Student: How does a binder grip a mostly helical surface where exposed hydrophobic side chains lie among polar and charged ones?

Tutor: It has to cover the greasy parts while supplying hydrogen-bond partners around them. That is the problem at this site on the bacterial ATP-dependent Clp protease adapter protein. Structures and binding effects here all come from computer models, untested by experiment.

Student: The binder is a nanobody, and residues are numbered sequentially along each chain.

Target: MLYFDRNKNFDLLSKAIIDKELKDLFQTEKSKKYAVILHNDRFNSVEYVTKVIKDVFNYSMSKSIWLMLKAHFTGKSTLWIGSQKKAEEKKNKMISYGPDPGMVHRGAQPLQVTVEQCE

Starting nanobody: QVQLQESGGGLVAAGGSLRLSCAASGNISSFLLMGWYRQAPGKERELVASIVSDGNTVYADSVKGRFTISRDNAKNTVYLAMASLKPEDTAVYYCAAGNRINPSSAGNLEGMYQYWGQGTQVTVSS

Predicted starting complex, target first:
Amino acid sequence: MLYFDRNKNFDLLSKAIIDKELKDLFQTEKSKKYAVILHNDRFNSVEYVTKVIKDVFNYSMSKSIWLMLKAHFTGKSTLWIGSQKKAEEKKNKMISYGPDPGMVHRGAQPLQVTVEQCE
Amino acid sequence: QVQLQESGGGLVAAGGSLRLSCAASGNISSFLLMGWYRQAPGKERELVASIVSDGNTVYADSVKGRFTISRDNAKNTVYLAMASLKPEDTAVYYCAAGNRINPSSAGNLEGMYQYWGQGTQVTVSS
């Protein structure tokens, strides 16, 4: 890939190529986005799931319903996108609500939430 | 009480288009969500599309890209525009609406719709 030439133009070219590769690496690291994904759940009630979404993300009732419907219909729903640190914090907060108290006796578990890198 | 009345069903050739309408006897802006379900003979009723009060929509995978749900508050009507129709789209289509979130048994999405129309037949011939 690098062209080796012992004159001064080779040194300038090599530096430019290296600088570009470093810049692309930094841009890739800075631009990495992570999604908080809710997975469909047959045990927790649709009301409970909607409430947890609304509480954790401070969304409107309408948006929270919509995101819950997407999980129900398609198996998963992207709730939020951003930095990995904040995505993990939001995931952990959702899980901390625990299972739907009214459904625990039927096998409800904490919401199934993952953090997944966007591509 | 709230009444939902579907119209626009009929017989159509494969590849054709239909537009279903659902007239409501109440202000549709007061519903949290409205939607269209369908039921083919011998099959369970399935959700086709839903529209939430903020305008956001959800579609079943089998109709995505071919069907469009919309609402017209001035006409107090919800629509289902159906294009590229296939014989497997043959079913009775039901309009449904909900104005509150109720606790439901696990995974029972139909419980979010308190009001249902009587249905309109759509038949797609090959």

What happens with Leu33→Asp in CDR1 plus Ser50→Trp in CDR2? The old residues only graze target Ile65 and Leu69, respectively.

Tutor: The pair is predicted to be harmful, and the mutant has no reliable pose. A charge beside a hydrophobic surface could be costly, as could a bulky ring, but their effects cannot be separated. The starting sequence remains the working design.

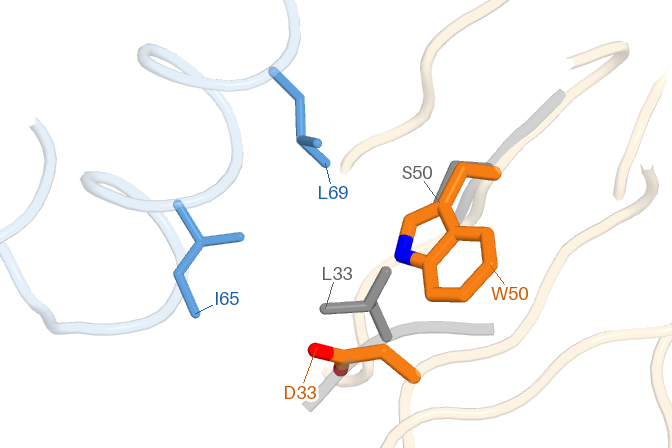
Binder Leu33→Asp and Ser50→Trp, laid onto the earlier pose near target Ile65 and Leu69, with old side chains gray, new ones orange and target residues blue. These views use one predicted model apiece and draw its polar contacts as dashes; the text follows the consensus of the predictions, so the two can differ.

Student: In CDR3, Leu109 rests against target Leu69, His72 and Phe73. What about Leu109→Val?

Tutor: It is predicted to stabilize the complex greatly, and this mutant becomes the working design. Valine keeps all three partners, and binder Ala106 now meets target Asn44. A shorter hydrophobic side chain may let the loop settle closer.

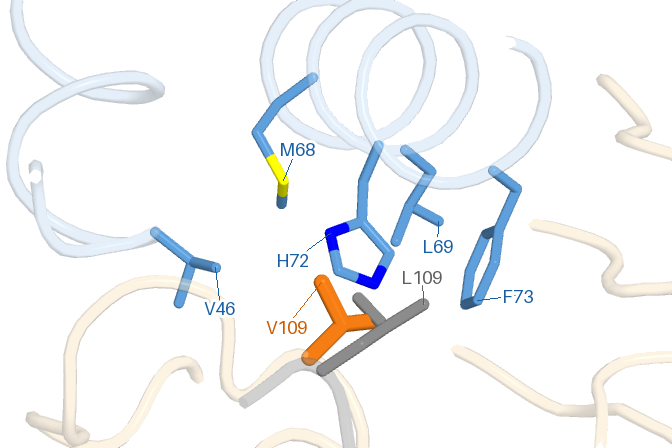
Binder Leu109→Val beside target Val46, Met68, Leu69, His72 and Phe73.

Student: And Asn56→Ala in CDR2, where the asparagine lies against target Trp66?

Tutor: That is predicted to be very harmful, so asparagine stays. Alanine still touches Trp66, while binder Ala106 loses target Asn44. Perhaps the flat amide covers the ring better than a methyl can, though the contacts hardly explain so large an effect.

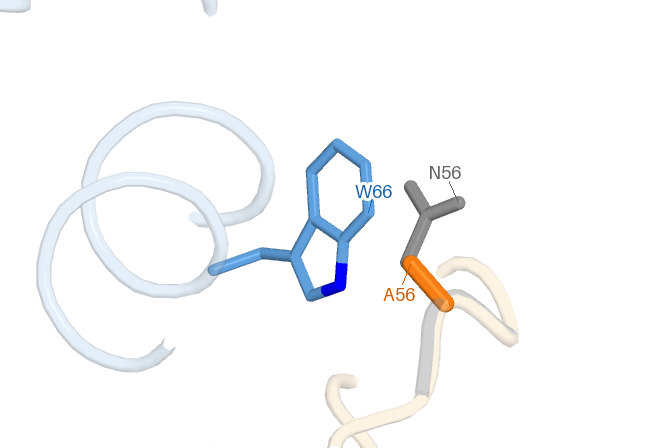
Binder Asn56→Ala beside target Trp66.

Student: Suppose Asp54→Tyr in CDR2 comes with Ile101→Lys in CDR3. Asp54 touches target Ser62, and Ile101 sits against target Glu47, Thr50 and Ile65.

Tutor: Together they are predicted to destabilize the complex severely, and neither is kept. Both new residues lack stable contact with the target, and binder Ala106 leaves target Phe43 and Asn44. Lysine might seem a match for Glu47, but no salt bridge appears. Losing isoleucine's hydrophobic packing could matter, though tyrosine may be equally responsible.

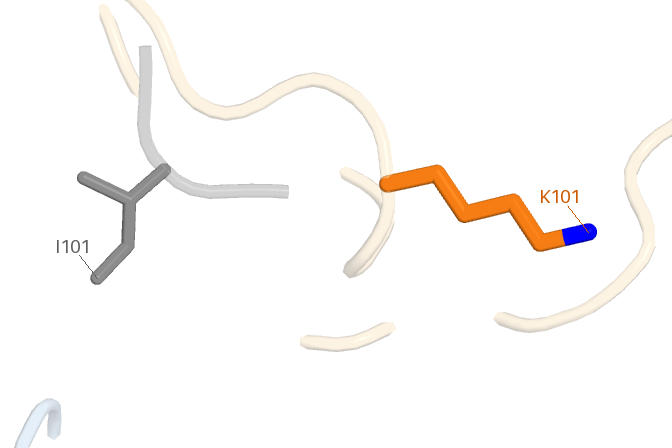
Binder Ile101→Lys, with the earlier binder laid onto the new pose and no target residue near enough to draw.

Student: Gly107 in CDR3 just brushes target Arg42, Asn44 and His72. How does Gly107→Gln fare?

Tutor: It is predicted to be harmless, without benefit, so glycine stays. Glutamine hydrogen-bonds to the backbone of target Phe43 and Asn44 and leans on Phe43. However, binder Ala106 loses those same two residues, and binder Ile101 loses target Ile65. The gains and losses plausibly cancel.

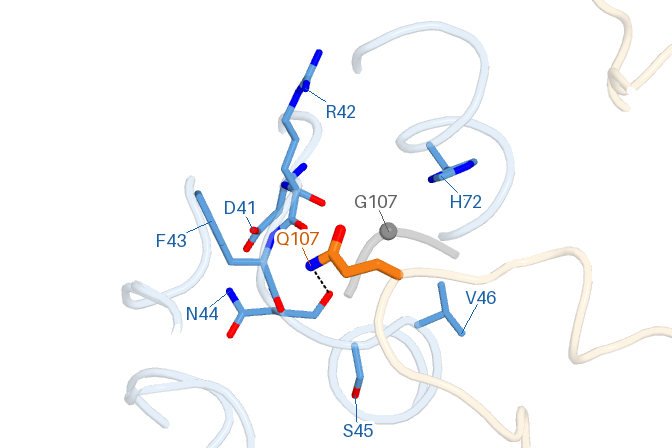
Binder Gly107→Gln beside target residues Asp41 through Val46 and His72.

Student: What of Val109→Tyr, at the position touching target Leu69, His72 and Phe73?

Tutor: The edit is predicted to be harmful and is dropped. Tyrosine retains His72 and Phe73, hydrogen-bonds to His72 and reaches target Val46, but gives up Leu69. The ring is probably too large to sit well here, even with an extra hydrogen bond.

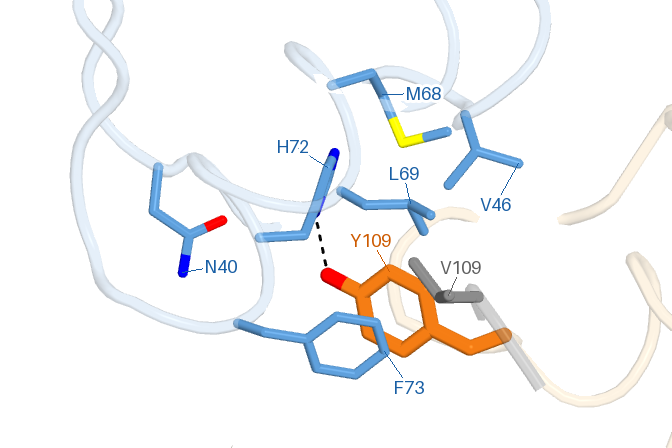
Binder Val109→Tyr beside target Asn40, Val46, Met68, Leu69, His72 and Phe73.

Student: In CDR2, Val52 contacts target Ser62 and Trp66. What does Val52→Pro do?

Tutor: It is predicted to destabilize the complex sharply, so valine remains. Proline holds only Trp66, although the backbones of binder Ser53 and Asp54 gain hydrogen bonds to target Ser62. Proline lacks a backbone NH and restricts the chain, which may distort the base of this loop.

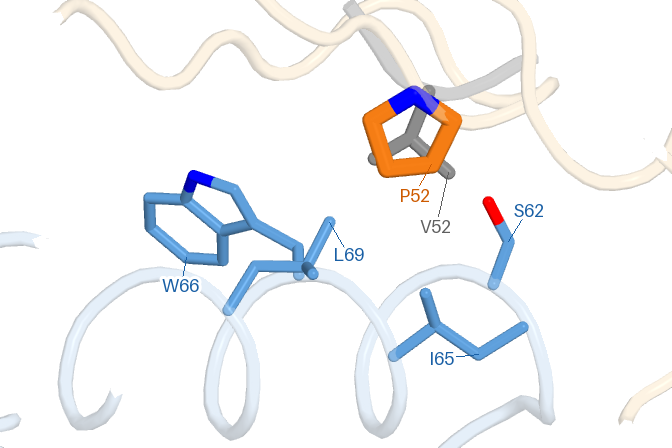
Binder Val52→Pro beside target Ser62, Ile65, Trp66 and Leu69.

Student: Thr57, also in CDR2, hydrogen-bonds to target Trp66 through its backbone. And Thr57→Ile?

Tutor: This one is predicted to be harmless but no improvement, and threonine stays. The bond survives, presumably because it does not need the side chain. Binder Ala106 loses target Phe43 and Asn44 here too, so those contacts seem a poor guide to the outcome.

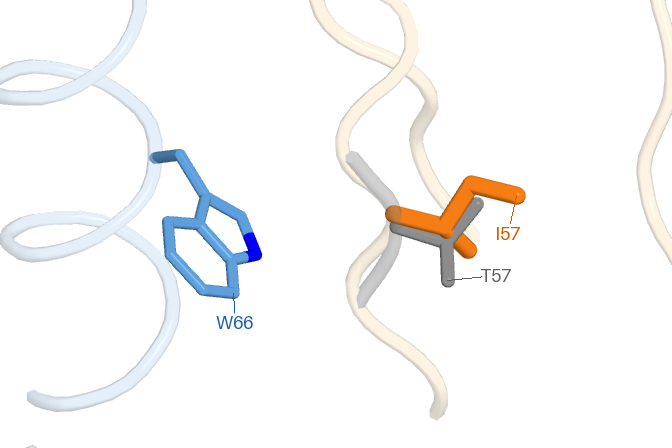
Binder Thr57→Ile beside target Trp66.

Student: What about Asp54→Glu, given that the aspartate rests on target Ser62?

Tutor: It is predicted to be helpful, and Glu54 joins the working design. Still against Ser62, it hydrogen-bonds to target Ser60 and the backbone of target Lys63. Its own backbone and that of binder Ser53 also bond to Ser62. The extra methylene likely brings the carboxylate within reach of a helix's first turn, where free NH groups welcome negative charge.

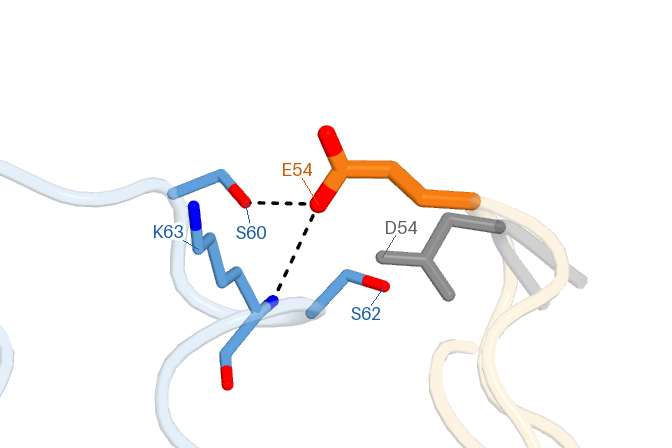
Binder Asp54→Glu beside target Ser60, Ser62 and Lys63.

Student: How about Val109→Pro, replacing the valine against target Leu69, His72 and Phe73?

Tutor: The mutant is predicted to destabilize the complex and is set aside. Proline keeps those partners and adds target Val46, while binder Ala106 loses target Phe43. The contacts give no clear reason, though proline's rigid backbone might not suit the loop as it stands.

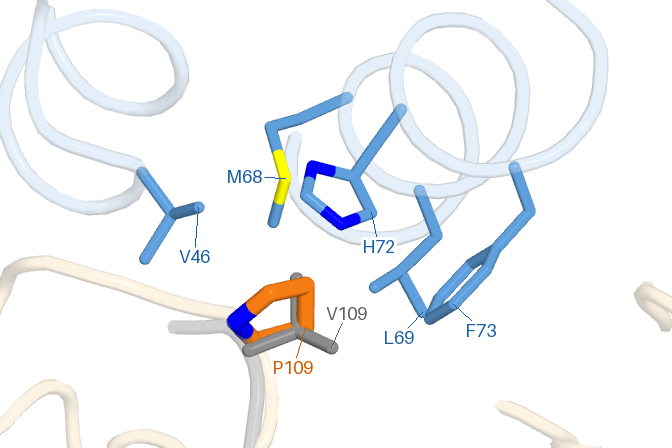
Binder Val109→Pro beside target Val46, Met68, Leu69, His72 and Phe73.

Student: Gly107 now skims target Asn44, Val46 and His72. What comes of Gly107→Thr?

Tutor: It is predicted to be harmless, leaving the working design unchanged. Threonine settles against target Arg42 and Phe43, and binder Val109 picks up target Met68, but binder Ala106 loses Phe43. As with glutamine, the loop seems to trade contacts for no net gain.

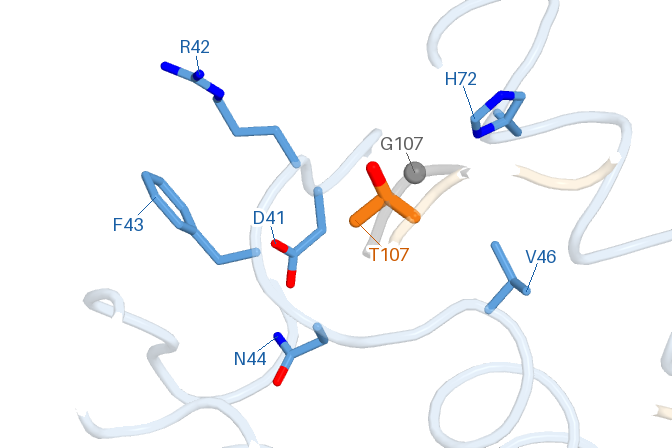
Binder Gly107→Thr beside target Asp41, Arg42, Phe43, Asn44, Val46 and His72.

Student: And Val52→Ile? The valine currently touches target Ser62, Ile65 and Trp66.

Tutor: That is predicted to be harmful, so valine is retained. Isoleucine keeps Ser62 and Trp66 but loses Ile65. Binder Ser53 and Glu54 lose their backbone bonds to Ser62, and Glu54 stops packing there, although its side chain gains a bond to that serine. With proline also unfavorable, the position appears to need valine's particular shape.

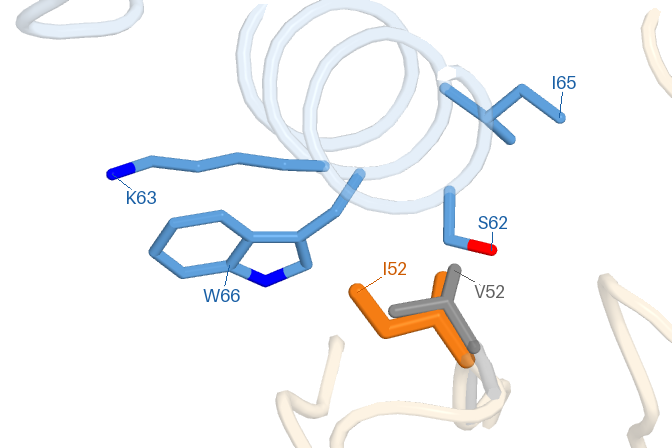
Binder Val52→Ile beside target Ser62, Lys63, Ile65 and Trp66.

Student: Glu54 hydrogen-bonds to target Ser60, Ser62 and the Lys63 backbone. What does Glu54→Arg bring?

Tutor: The edit is predicted to be strongly harmful, and glutamate stays. Arginine preserves the packing and backbone bond at Ser62 but loses the other two partners. Its side chain cannot accept hydrogen bonds as a carboxylate does, and target Lys63 may repel its charge.

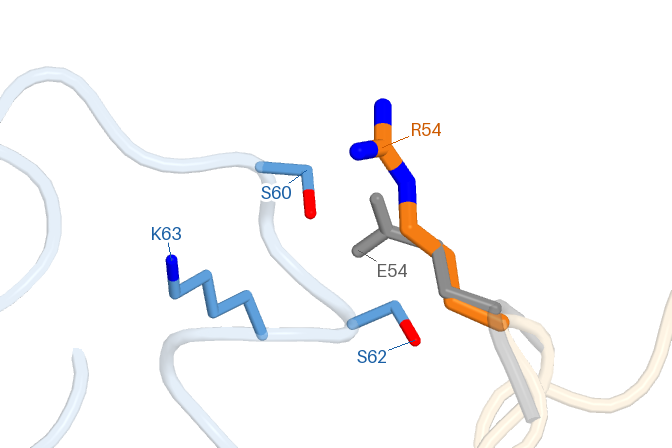
Binder Glu54→Arg beside target Ser60, Ser62 and Lys63.

Student: What if Gly107→Thr and Val109→Pro come together? The glycine lightly touches target Asn44, Val46 and His72, and the valine lies on target Leu69, His72 and Phe73.

Tutor: The combination is predicted to stabilize the complex and becomes the working design, although separately the threonine is neutral and the proline unfavorable. Thr107 meets target Arg42 and Phe43, and Pro109 adds target Val46 to valine's partners. Binder Ala106 loses Phe43 but forms a backbone-to-backbone hydrogen bond with Val46, which neither single edit produces. The two may jointly shape the loop to allow that bond.

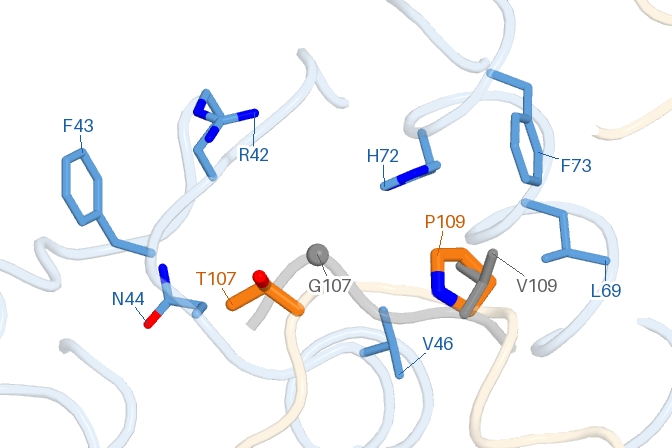
Binder Gly107→Thr and Val109→Pro beside target Arg42, Phe43, Asn44, Val46, Leu69, His72 and Phe73.

Student: Consider Tyr59→Phe in CDR2 with Ser104→Gly in CDR3. Tyr59 has no lasting target contact, while the Ser104 backbone hydrogen-bonds to target Glu47.

Tutor: The pair is predicted to be harmless, with no advantage, and is not adopted. Phe59 likewise makes no lasting contact, and Gly104 only grazes Glu47. Both positions may be peripheral to the interface.

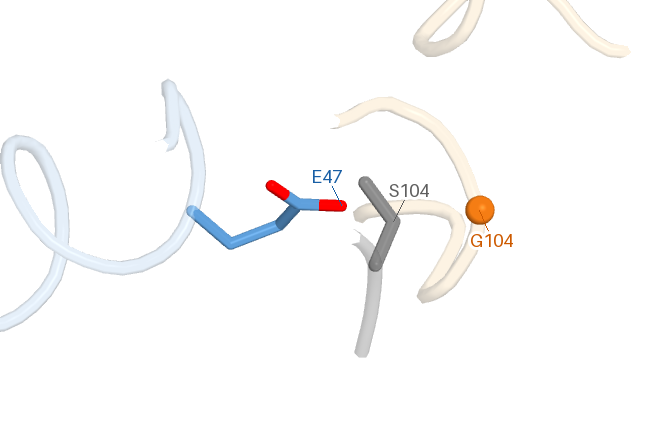
Binder Ser104→Gly, one edit of the pair, beside target Glu47.

Student: And Ser104→Gly alone, at that same backbone bond to target Glu47?

Tutor: It too is predicted to be harmless, and serine stays. The bond again fades to a light touch, suggesting that it contributes little, perhaps because water can replace it. The phenylalanine is therefore unlikely to be masking a large effect in the pair.

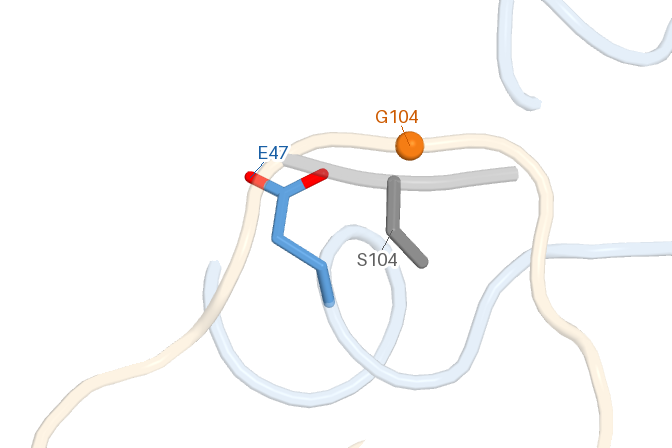
Binder Ser104→Gly beside target Glu47.

Student: What about Ser104→Thr in place of the serine bonded to target Glu47?

Tutor: It is predicted to leave the complex about as stable as before and is not carried forward. Threonine keeps a hydroxyl yet only brushes Glu47, which again suggests that the bond is dispensable.

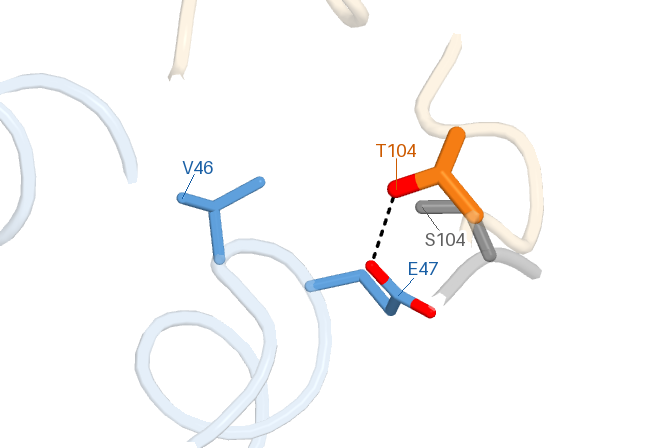
Binder Ser104→Thr beside target Val46 and Glu47.

Student: Which design comes out best overall?

Tutor: The one carrying Asp54→Glu, Gly107→Thr and Leu109→Pro, the last reached by way of valine. Its modeled interface is confident, and it is predicted to be a large improvement on the start.

Final nanobody: QVQLQESGGGLVAAGGSLRLSCAASGNISSFLLMGWYRQAPGKERELVASIVSEGNTVYADSVKGRFTISRDNAKNTVYLAMASLKPEDTAVYYCAAGNRINPSSATNPEGMYQYWGQGTQVTVSS

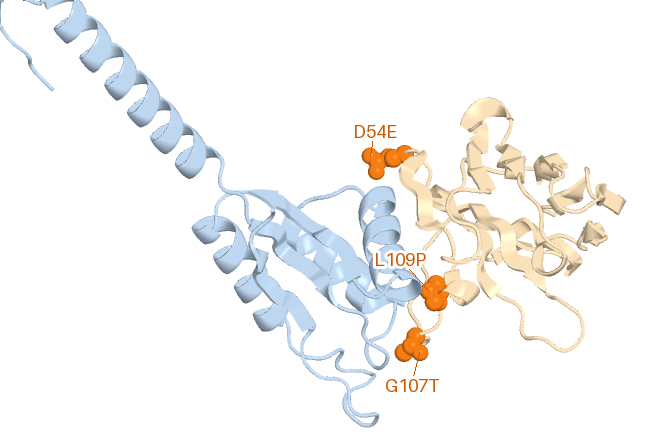
The whole final complex, with the target pale blue, the binder pale orange and side chains that differ from the start as orange spheres.

Student: So what does this target want from a binder?

Tutor: The predictions favor hydrophobic cover across its helices. Binder Leu32, Leu33, Ile101 and Met112 gather around target Ile65, while binder Val58 and Pro109 cover target Leu69 and Phe73, with framework Leu47 also on Phe73. Much of that packing is inherited and never varied alone. Around target Trp66, the models prefer binder Val52 and Asn56, and at target Ser60 to Lys63 they favor the long acidic side chain of binder Glu54. Binder position 109 does best with something compact and nonpolar: valine, or better still proline accompanied by Thr107. Binder positions 57, 59 and 104 tolerate the substitutions tried.

The predictions disfavor arginine at binder position 54, proline or isoleucine at 52, alanine at 56, and tyrosine or unaccompanied proline at 109. They also disfavor Asp33 with Trp50 and Tyr54 with Lys101, judged only as pairs. Extra hydrogen bonds do not reliably help here, and neighboring loop edits are best judged together.